# Minibinder design against a TetR family regulator

The target was a TetR family transcriptional regulator from Xenorhabdus thuongxuanensis.

Target sequence: MKQAKTAKVAIELLMYDSAKRLAQPDKPSGCMLITATMNGSKQIEEVYHNVQEKRQNYQAILLKRMQQGIDDGDIAPDAPIHAMVDFYITVINGLTIQACDGANLDRLNQVIFNAIQAWPIFNGSIAH

Starting binder sequence: SDSFLVLLFAFRIFQFYIGFLESSPEGSEPNLDFMKKELEDLKAFVKNNEDDEDLDDDEKKFLKSELEDAEKSFESFEKKAQ

Modelled complex:
């Protein structure tokens, strides 16, 4: 797959692909028990711990993609790209939890659509 | 490349699923089949982009490392399911 024309499109592709993988109809029921039991917060902490080792790598890679958007001219030079990365990673983490709670693809896609509406705010279209 | 970004987060999702299922009291055969299918999908995705000029040598090396980590996680999960 070729590089997306803009960083915005790259983030869109990332989020919608994530939702498709998370909302598969045959996903195991074990994920849906996380929020329903007394052990749910411990399970979430253990999963985050096991994935946390790569958290800085994911942030750095997204930040590099945002910097490429600045270099290419599709992101304003003074855009808050660290905050943008934090926001969209938080959205993706939330999609994971929602899918474990039983959210279908339509619900996840609605979250993504709303998250994309934040892009003009970051990229200086509304607030300077 | 953006193929790299998408694949990297697909591996991240795989690791989240493995972690949740290992924490679940339901480590049964259906969970093994699902995760095996997910791993095969990731292998195919990496292979389909391996010949693509969008991935540089460092990105290919990193994705190979991610695939190795995913295989290791699956082997550990599979062993616990016995």
């Amino acid at each position: 797959m070729k590089q997306a024309k803009t960083a915005k499109v790259a983030i869109e592709l990332l989020m919608y692909d994530s939702a498709k993988r998370l909302a598969q109809p045959d996903k195991p029921s074990g994920c849906m028990l996380i929020t329903a039991t007394m052990n749910g917060s411990k399970q979430i902490e253990e999963v985050y711990h096991n994935v946390q080792e790569k958290r800085q790598n994911y942030q750095a890679i997204l930040l590099k993609r945002m910097q490429q958007g600045i270099d290419d001219g599709d992101i304003a030079p003074d855009a808050p790209i660290h905050a943008m990365v934090d926001f969209y990673i938080t959205v993706i983490n939330g999609l994971t939890i929602q899918a474990c709670d039983g959210a279908n693809l339509d619900r996840l896609n609605q979250v993504i659509f709303n998250a994309i509406q934040a892009w003009p705010i970051f990229n200086g279209s509304i607030a300077h | 490349s953006d193929s790299f970004l998408v694949l990297l987060f697909a591996f991240r999702i795989f690791q989240f699923y493995i972690g949740f299922l290992e924490s679940s009291p339901e480590g049964s055969e259906p969970n093994l089949d699902f995760m095996k299918k997910e791993l095969e999908d990731l292998k195919a995705f990496v292979k389909n982009n391996e010949d693509d000029e969008d991935l540089d040598d460092d990105e290919k090396k990193f994705l190979k490392s991610e695939l190795e980590d995913a295989e290791k996680s699956f082997e550990s999960f599979e062993k616990k399911a016995q």

All structures and binding outcomes here were predicted by computer, and none was measured.

Round 1. Benchmarked against the starting design, the first incumbent, the Leu42Phe variant ranked far lower for predicted binding. Leu42, in binder helix 2, had only grazed target Arg21, and the variant could not be placed reliably. So faint a contact did not explain the loss, though the larger ring may have crowded neighboring side chains.

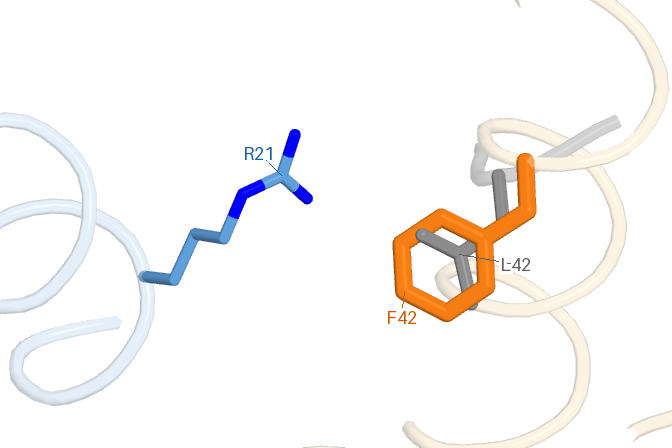
Leu42Phe beside target Arg21, with the old side chain gray, the new one orange and target residues blue. Each close-up shows one of several predicted models, with close polar atoms joined by dashes; the text follows the consensus of the predictions, so the two can differ.

Round 2. Bottom line on Ala10Met: much poorer predicted binding. Ala10, in binder helix 1, had rested against target Arg21, whereas methionine left no dependable model of the complex. The helix probably lay too close to the target here to admit a long side chain.

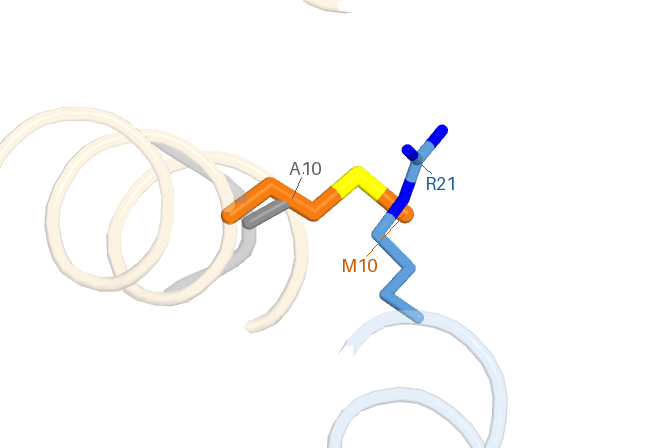
Ala10Met with target Arg21.

Round 3. Leu21Ile/Phe45Leu, in binder helices 1 and 2, had a roughly neutral influence on predicted binding and was not kept. Isoleucine preserved the nonpolar contact with target Pro28, while Leu45 scarcely reached target Arg21, against which the phenylalanine had lain. Binder Phe16, Tyr17 and Phe20 also lost some packing, apparently at little net cost.

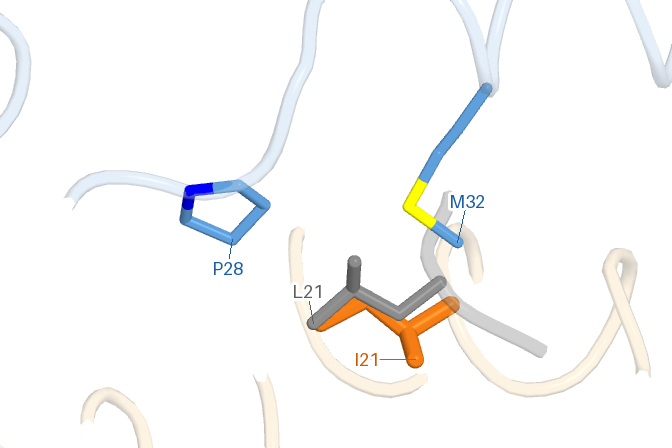
Leu21Ile with target Pro28 and Met32.

Round 4. My guess from the modelling was that Tyr17Met/Ser23Thr left binding about unchanged, so the incumbent stayed. Tyr17, in binder helix 1, had hydrogen-bonded to the backbone of target Leu22 and touched Leu22 and Cys31; methionine held no lasting contact. Thr23 met target Gln43 as serine had. The contacts did not explain why losing the tyrosine was tolerated.

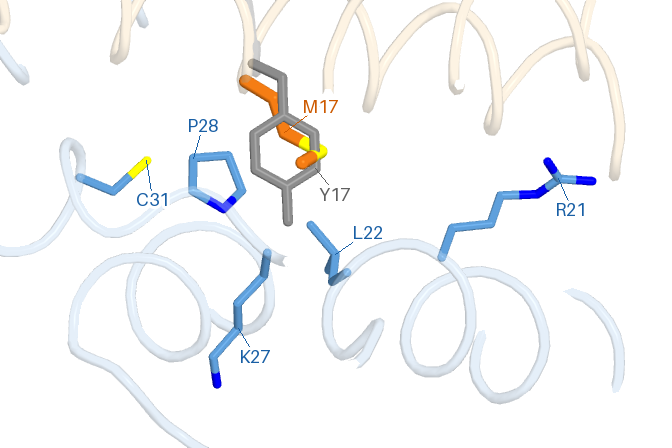
Tyr17Met with target Arg21, Leu22, Lys27, Pro28 and Cys31.

Round 5. With Phe9Tyr, the complex was predicted to form less readily. Phe9, in binder helix 1, had nestled among target Leu14, Tyr58, Leu62 and Ile92, and the variant had no trustworthy placement. Tyrosine adds only a hydroxyl, which suggested that this hydrophobic pocket lacked either room or a hydrogen-bonding partner for it.

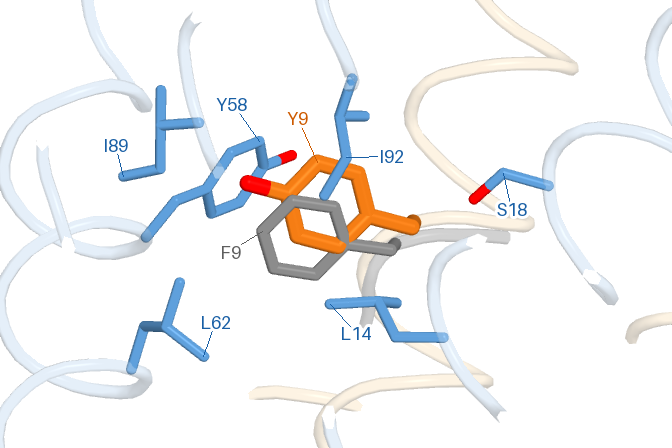
Phe9Tyr among target Leu14, Tyr58, Leu62 and Ile92.

Round 6. Val6Gln/Leu8Tyr/Tyr17Phe in binder helix 1: likely a far poorer binder than the incumbent, with no reliable predicted complex. Val6 had contacted target Asp17, and Leu8 target Tyr58 and Ile61. Phe17 lacked the hydroxyl for bonding to target Leu22, but round 4 had tolerated losing that bond. Added bulk at 6 or 8 was therefore more suspect, though neither was isolated.

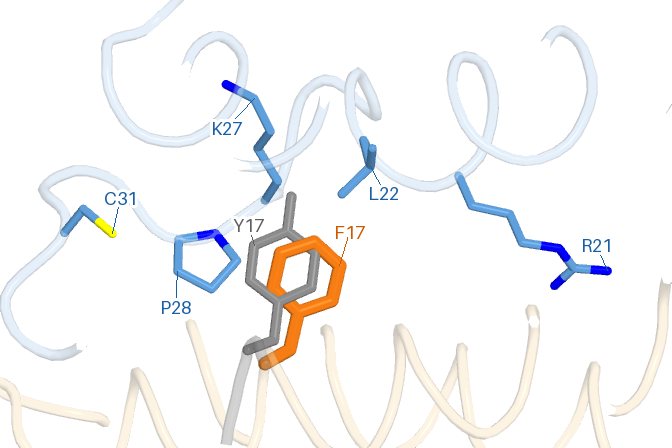
Tyr17Phe with target Arg21, Leu22, Pro28 and Cys31.

Round 7. Against the incumbent, Phe4Tyr/Phe9Leu/Phe45Leu ranked far lower for predicted binding, and its position on the target was uncertain. Binder Phe4 had leaned on target Ile61, Phe9 had filled the hydrophobic pocket, and Phe45 had met target Arg21. Since Phe45Leu had been tolerated in round 3, suspicion fell on the helix 1 mutations.

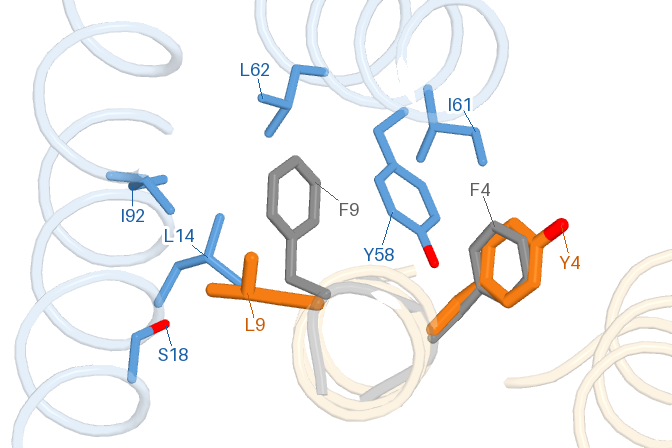
Phe9Leu and Phe4Tyr with target Leu14, Tyr58, Ile61, Leu62 and Ile92.

Round 8. The verdict on Asp2Ile/Arg12Glu/Asn49Gln: much poorer predicted binding, without a credible docked structure. In binder helix 1, Asp2 had formed a salt bridge with target Arg65 and a hydrogen bond to the Ala4 backbone, neither possible for an isoleucine side chain. Arg12 had lain along target Val51 and Tyr58 and bonded to Asn93; glutamate was shorter and oppositely charged. Binder Asn49 had only brushed target Met1. Blame could not be apportioned.

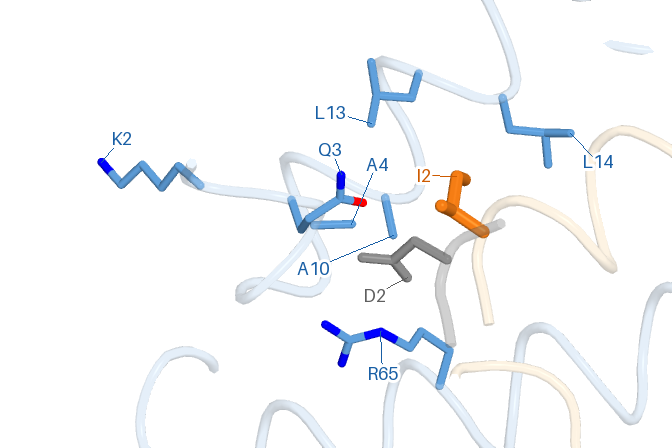
Asp2Ile with target Gln3, Ala4 and Arg65.

Round 9. Leu8Met, in binder helix 1, was predicted to favor binding and became the incumbent. Methionine touched target Tyr58 and Ile61, just as leucine had, and a few contacts elsewhere disappeared. No new partner accounted for the gain, but a flexible, unbranched side chain may have fitted this nonpolar surface more closely.

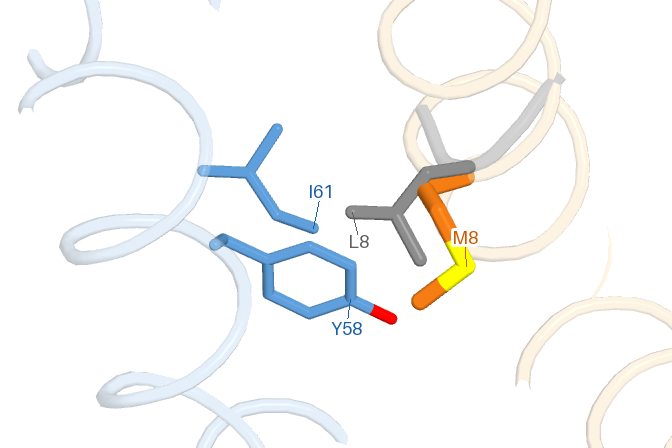
Leu8Met with target Tyr58 and Ile61.

Round 10. My reading of the prediction was that Arg12Tyr/Gly19Ala/Phe20Ala left binding about level, and it was not carried forward. The binder shifted. Tyr12 gave up the bond to target Asn93 for one to Arg55 and lay against Val51, Lys54, Arg55 and Tyr58. Ala19 engaged target Tyr48, while Ala20 lost the phenylalanine's broad contact with target Cys31, Ile34, Ile44, Val47 and Cys100. Gains and losses may have cancelled.

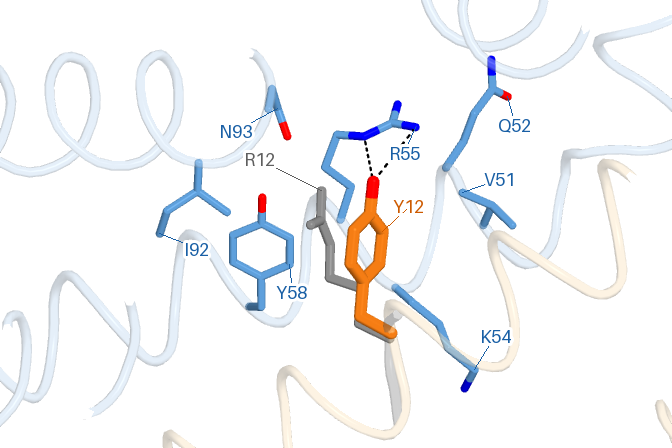
Arg12Tyr with target Val51, Lys54, Arg55, Tyr58 and Asn93.

Round 11. If the binder carried Phe9Leu/Asn31His, the complex was expected to form far less readily. No convincing arrangement emerged to replace Phe9 in the pocket or Asn31, in binder helix 2, against target Pro28. Phe9Leu was shared with round 7, which pointed toward the pocket without clearing the histidine.

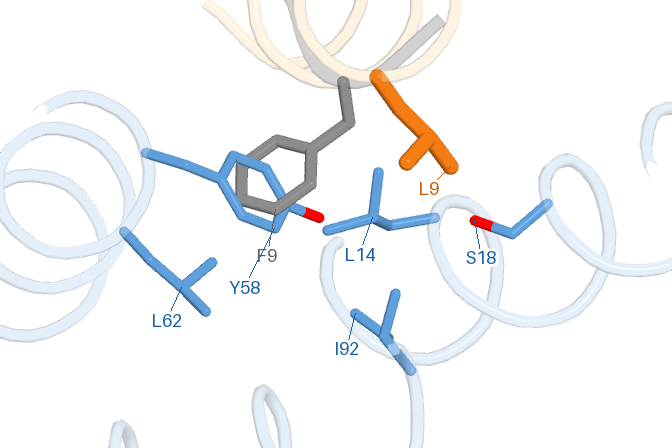
Phe9Leu with target Leu14, Tyr58, Leu62 and Ile92.

Round 12. Leu21Tyr/Lys37Arg in the binder: a better predicted binder than the incumbent, which it replaced. Tyr21 retained the contact with target Pro28, and Arg37, in helix 2, retained the salt bridge to target Asp26. Aromatic rings stack well on proline, and arginine can pair with a carboxylate through two nitrogens, so either might have improved its grip on this target loop.

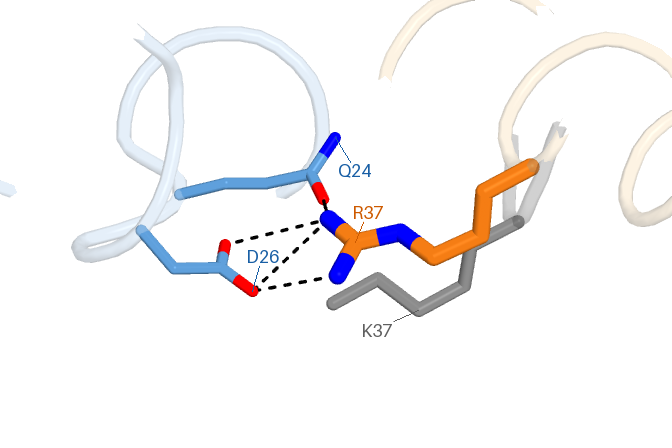
Lys37Arg with target Gln24 and Asp26.

Round 13. Compared with the new incumbent, Arg12Tyr ranked lower for predicted binding. Tyrosine again traded the hydrogen bond to target Asn93 for one to Arg55, while touching Val51 and Tyr58, and binder Leu5 lost target Leu14. Arginine's reach to Asn93 seemed worth more than the ring's extra packing. In round 10, the accompanying mutations may have masked that cost.

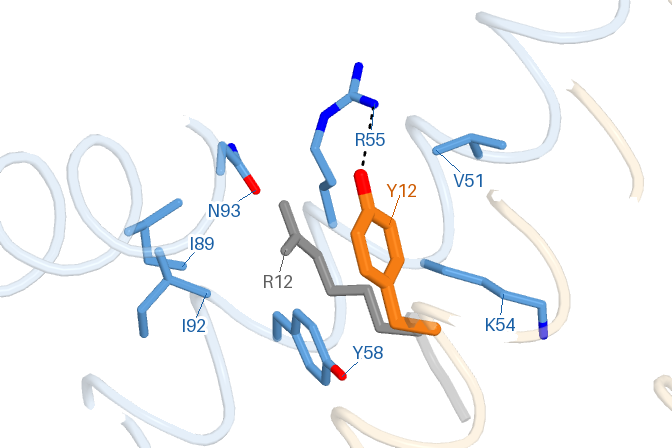
Arg12Tyr with target Val51, Arg55, Tyr58 and Asn93.

Round 14. Bottom line on Asp2Asn/Phe9Leu/Ile13Glu: far poorer predicted binding, with no dependable placement. Asparagine removed the charge that had paired with target Arg65, and leucine shrank the pocket residue. Glutamate introduced a charge where binder Ile13 had fitted against target Ser18, Arg21 and Leu22. Any of these helix 1 mutations could have contributed.

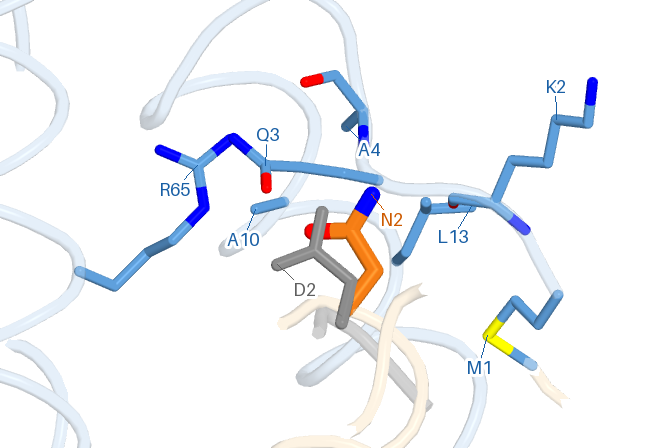
Asp2Asn, with the variant laid onto the earlier design's pose, near target Gln3, Ala4 and Arg65.

Round 15. Phe9Leu alone, in binder helix 1, strongly disfavored binding in the prediction. The ring's contacts with target Leu14, Tyr58, Leu62 and Ile92 gave way to an unresolved complex. Leucine is hydrophobic too, so the pocket apparently required phenylalanine's size and flat shape. This mutation could by itself have accounted for rounds 7, 11 and 14.

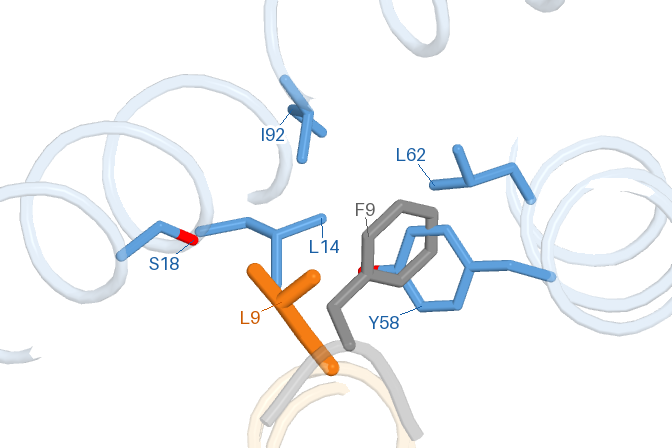
Phe9Leu with target Leu14, Ser18, Tyr58, Leu62 and Ile92.

Round 16. My expectation from the model was that Met8Glu/Ile13Thr greatly weakened binding. Glu8 still reached target Tyr58 and Ile61, but brought a charge to a nonpolar surface. The smaller, more polar Thr13 lost target Ser18 and Arg21 and hardly met Leu22. Binder Leu5 and Phe9 also lost target Leu14 and Leu62, respectively, suggesting that the pair loosened helix 1.

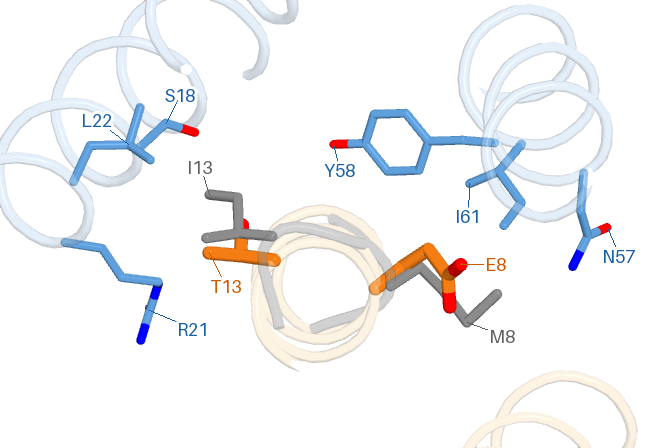
Met8Glu and Ile13Thr with target Ser18, Arg21, Leu22, Tyr58 and Ile61.

Round 17. With Phe20Gly/Ser23Gly/Asn31Ala, the complex was predicted to form far more readily, and this variant became the incumbent. The binder moved. Phe20 had contacted target Cys31, Val47, Thr96 and Cys100; Gly20 instead made a backbone-to-backbone hydrogen bond with target Met32. Gly23 left target Gln43, and Ala31 settled against target Pro28, which asparagine had only skimmed. Binder Gln15 gained target Asn39 and Gln43, and Phe16 exchanged target Val47 for Ala36. Less bulk probably allowed a closer approach, although no mutation could be credited alone.

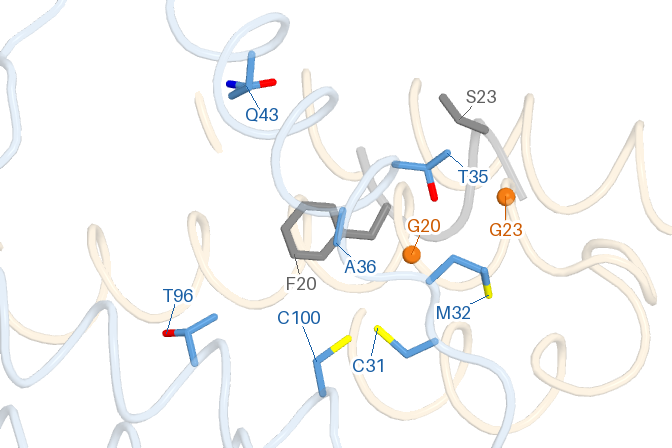
Phe20Gly and Ser23Gly with target Cys31, Met32, Thr35, Gln43, Thr96 and Cys100.

Round 18. Phe9Leu in this binder: likely far poorer than the incumbent in predicted binding. Leucine held no stable contact with the target, and the binder shifted, losing the Gln15 contacts with target Asn39 and Gln43. New salt bridges from binder Glu66 and Asp69 to target Lys54 evidently did not compensate for the vacated pocket.

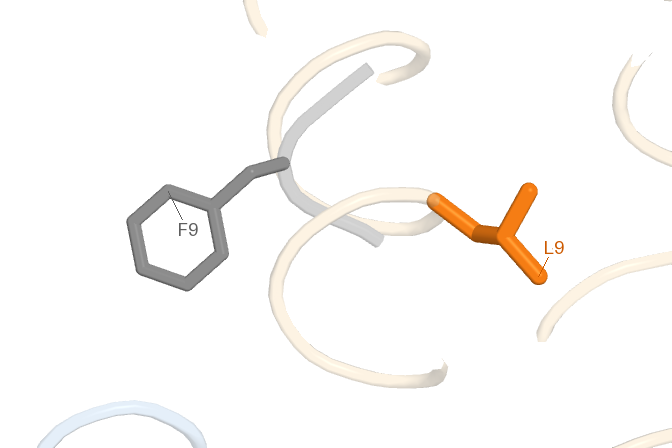
Phe9Leu, with the old binder laid onto the new pose and no target residue close enough to be drawn.

The best design overall came from round 17 and carried Leu8Met/Phe20Gly/Leu21Tyr/Ser23Gly/Asn31Ala/Lys37Arg. Its predicted binding was far better than the starting design's, and its interface was modelled with confidence.

Final binder sequence: SDSFLVLMFAFRIFQFYIGGYEGSPEGSEPALDFMKRELEDLKAFVKNNEDDEDLDDDEKKFLKSELEDAEKSFESFEKKAQ

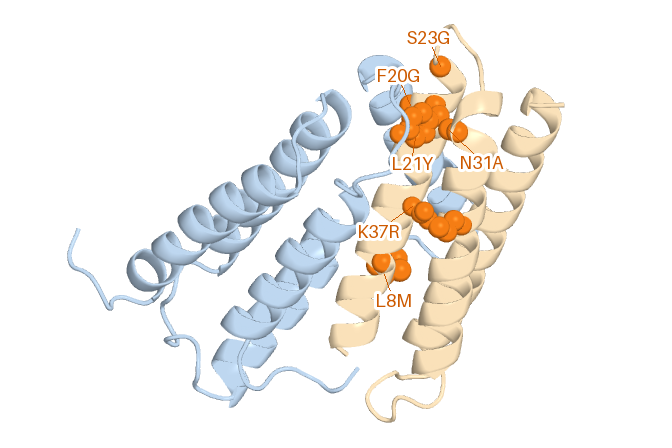
The whole final complex, with the target pale blue, the binder pale orange and side chains that differ from the start as orange spheres.

The predictions favored an interface carried mainly by binder helix 1, with Phe9 in the pocket of target Leu14, Tyr58, Leu62 and Ile92. Around it, single mutations supported flexible, nonpolar Met8 against target Tyr58 and Ile61, small Ala10 beside target Arg21, and long Arg12 reaching target Asn93. Hydrophobic Ile13 near target Leu22 and acidic Asp2 opposite target Arg65 looked worth keeping, but were changed only in combinations.

Farther along, the predictions favored glycines at binder positions 20 and 23 with Ala31 as a set, leaving Phe16 against target Leu33, Ala36, Thr37, Thr96 and Cys100. They also favored aromatic Tyr21 on target Pro28 together with basic Arg37 opposite target Asp26. They disfavored leucine or tyrosine at binder position 9, added bulk at 10 or 42, tyrosine alone at 12 and, less certainly, polar or charged replacements at 8 and 13.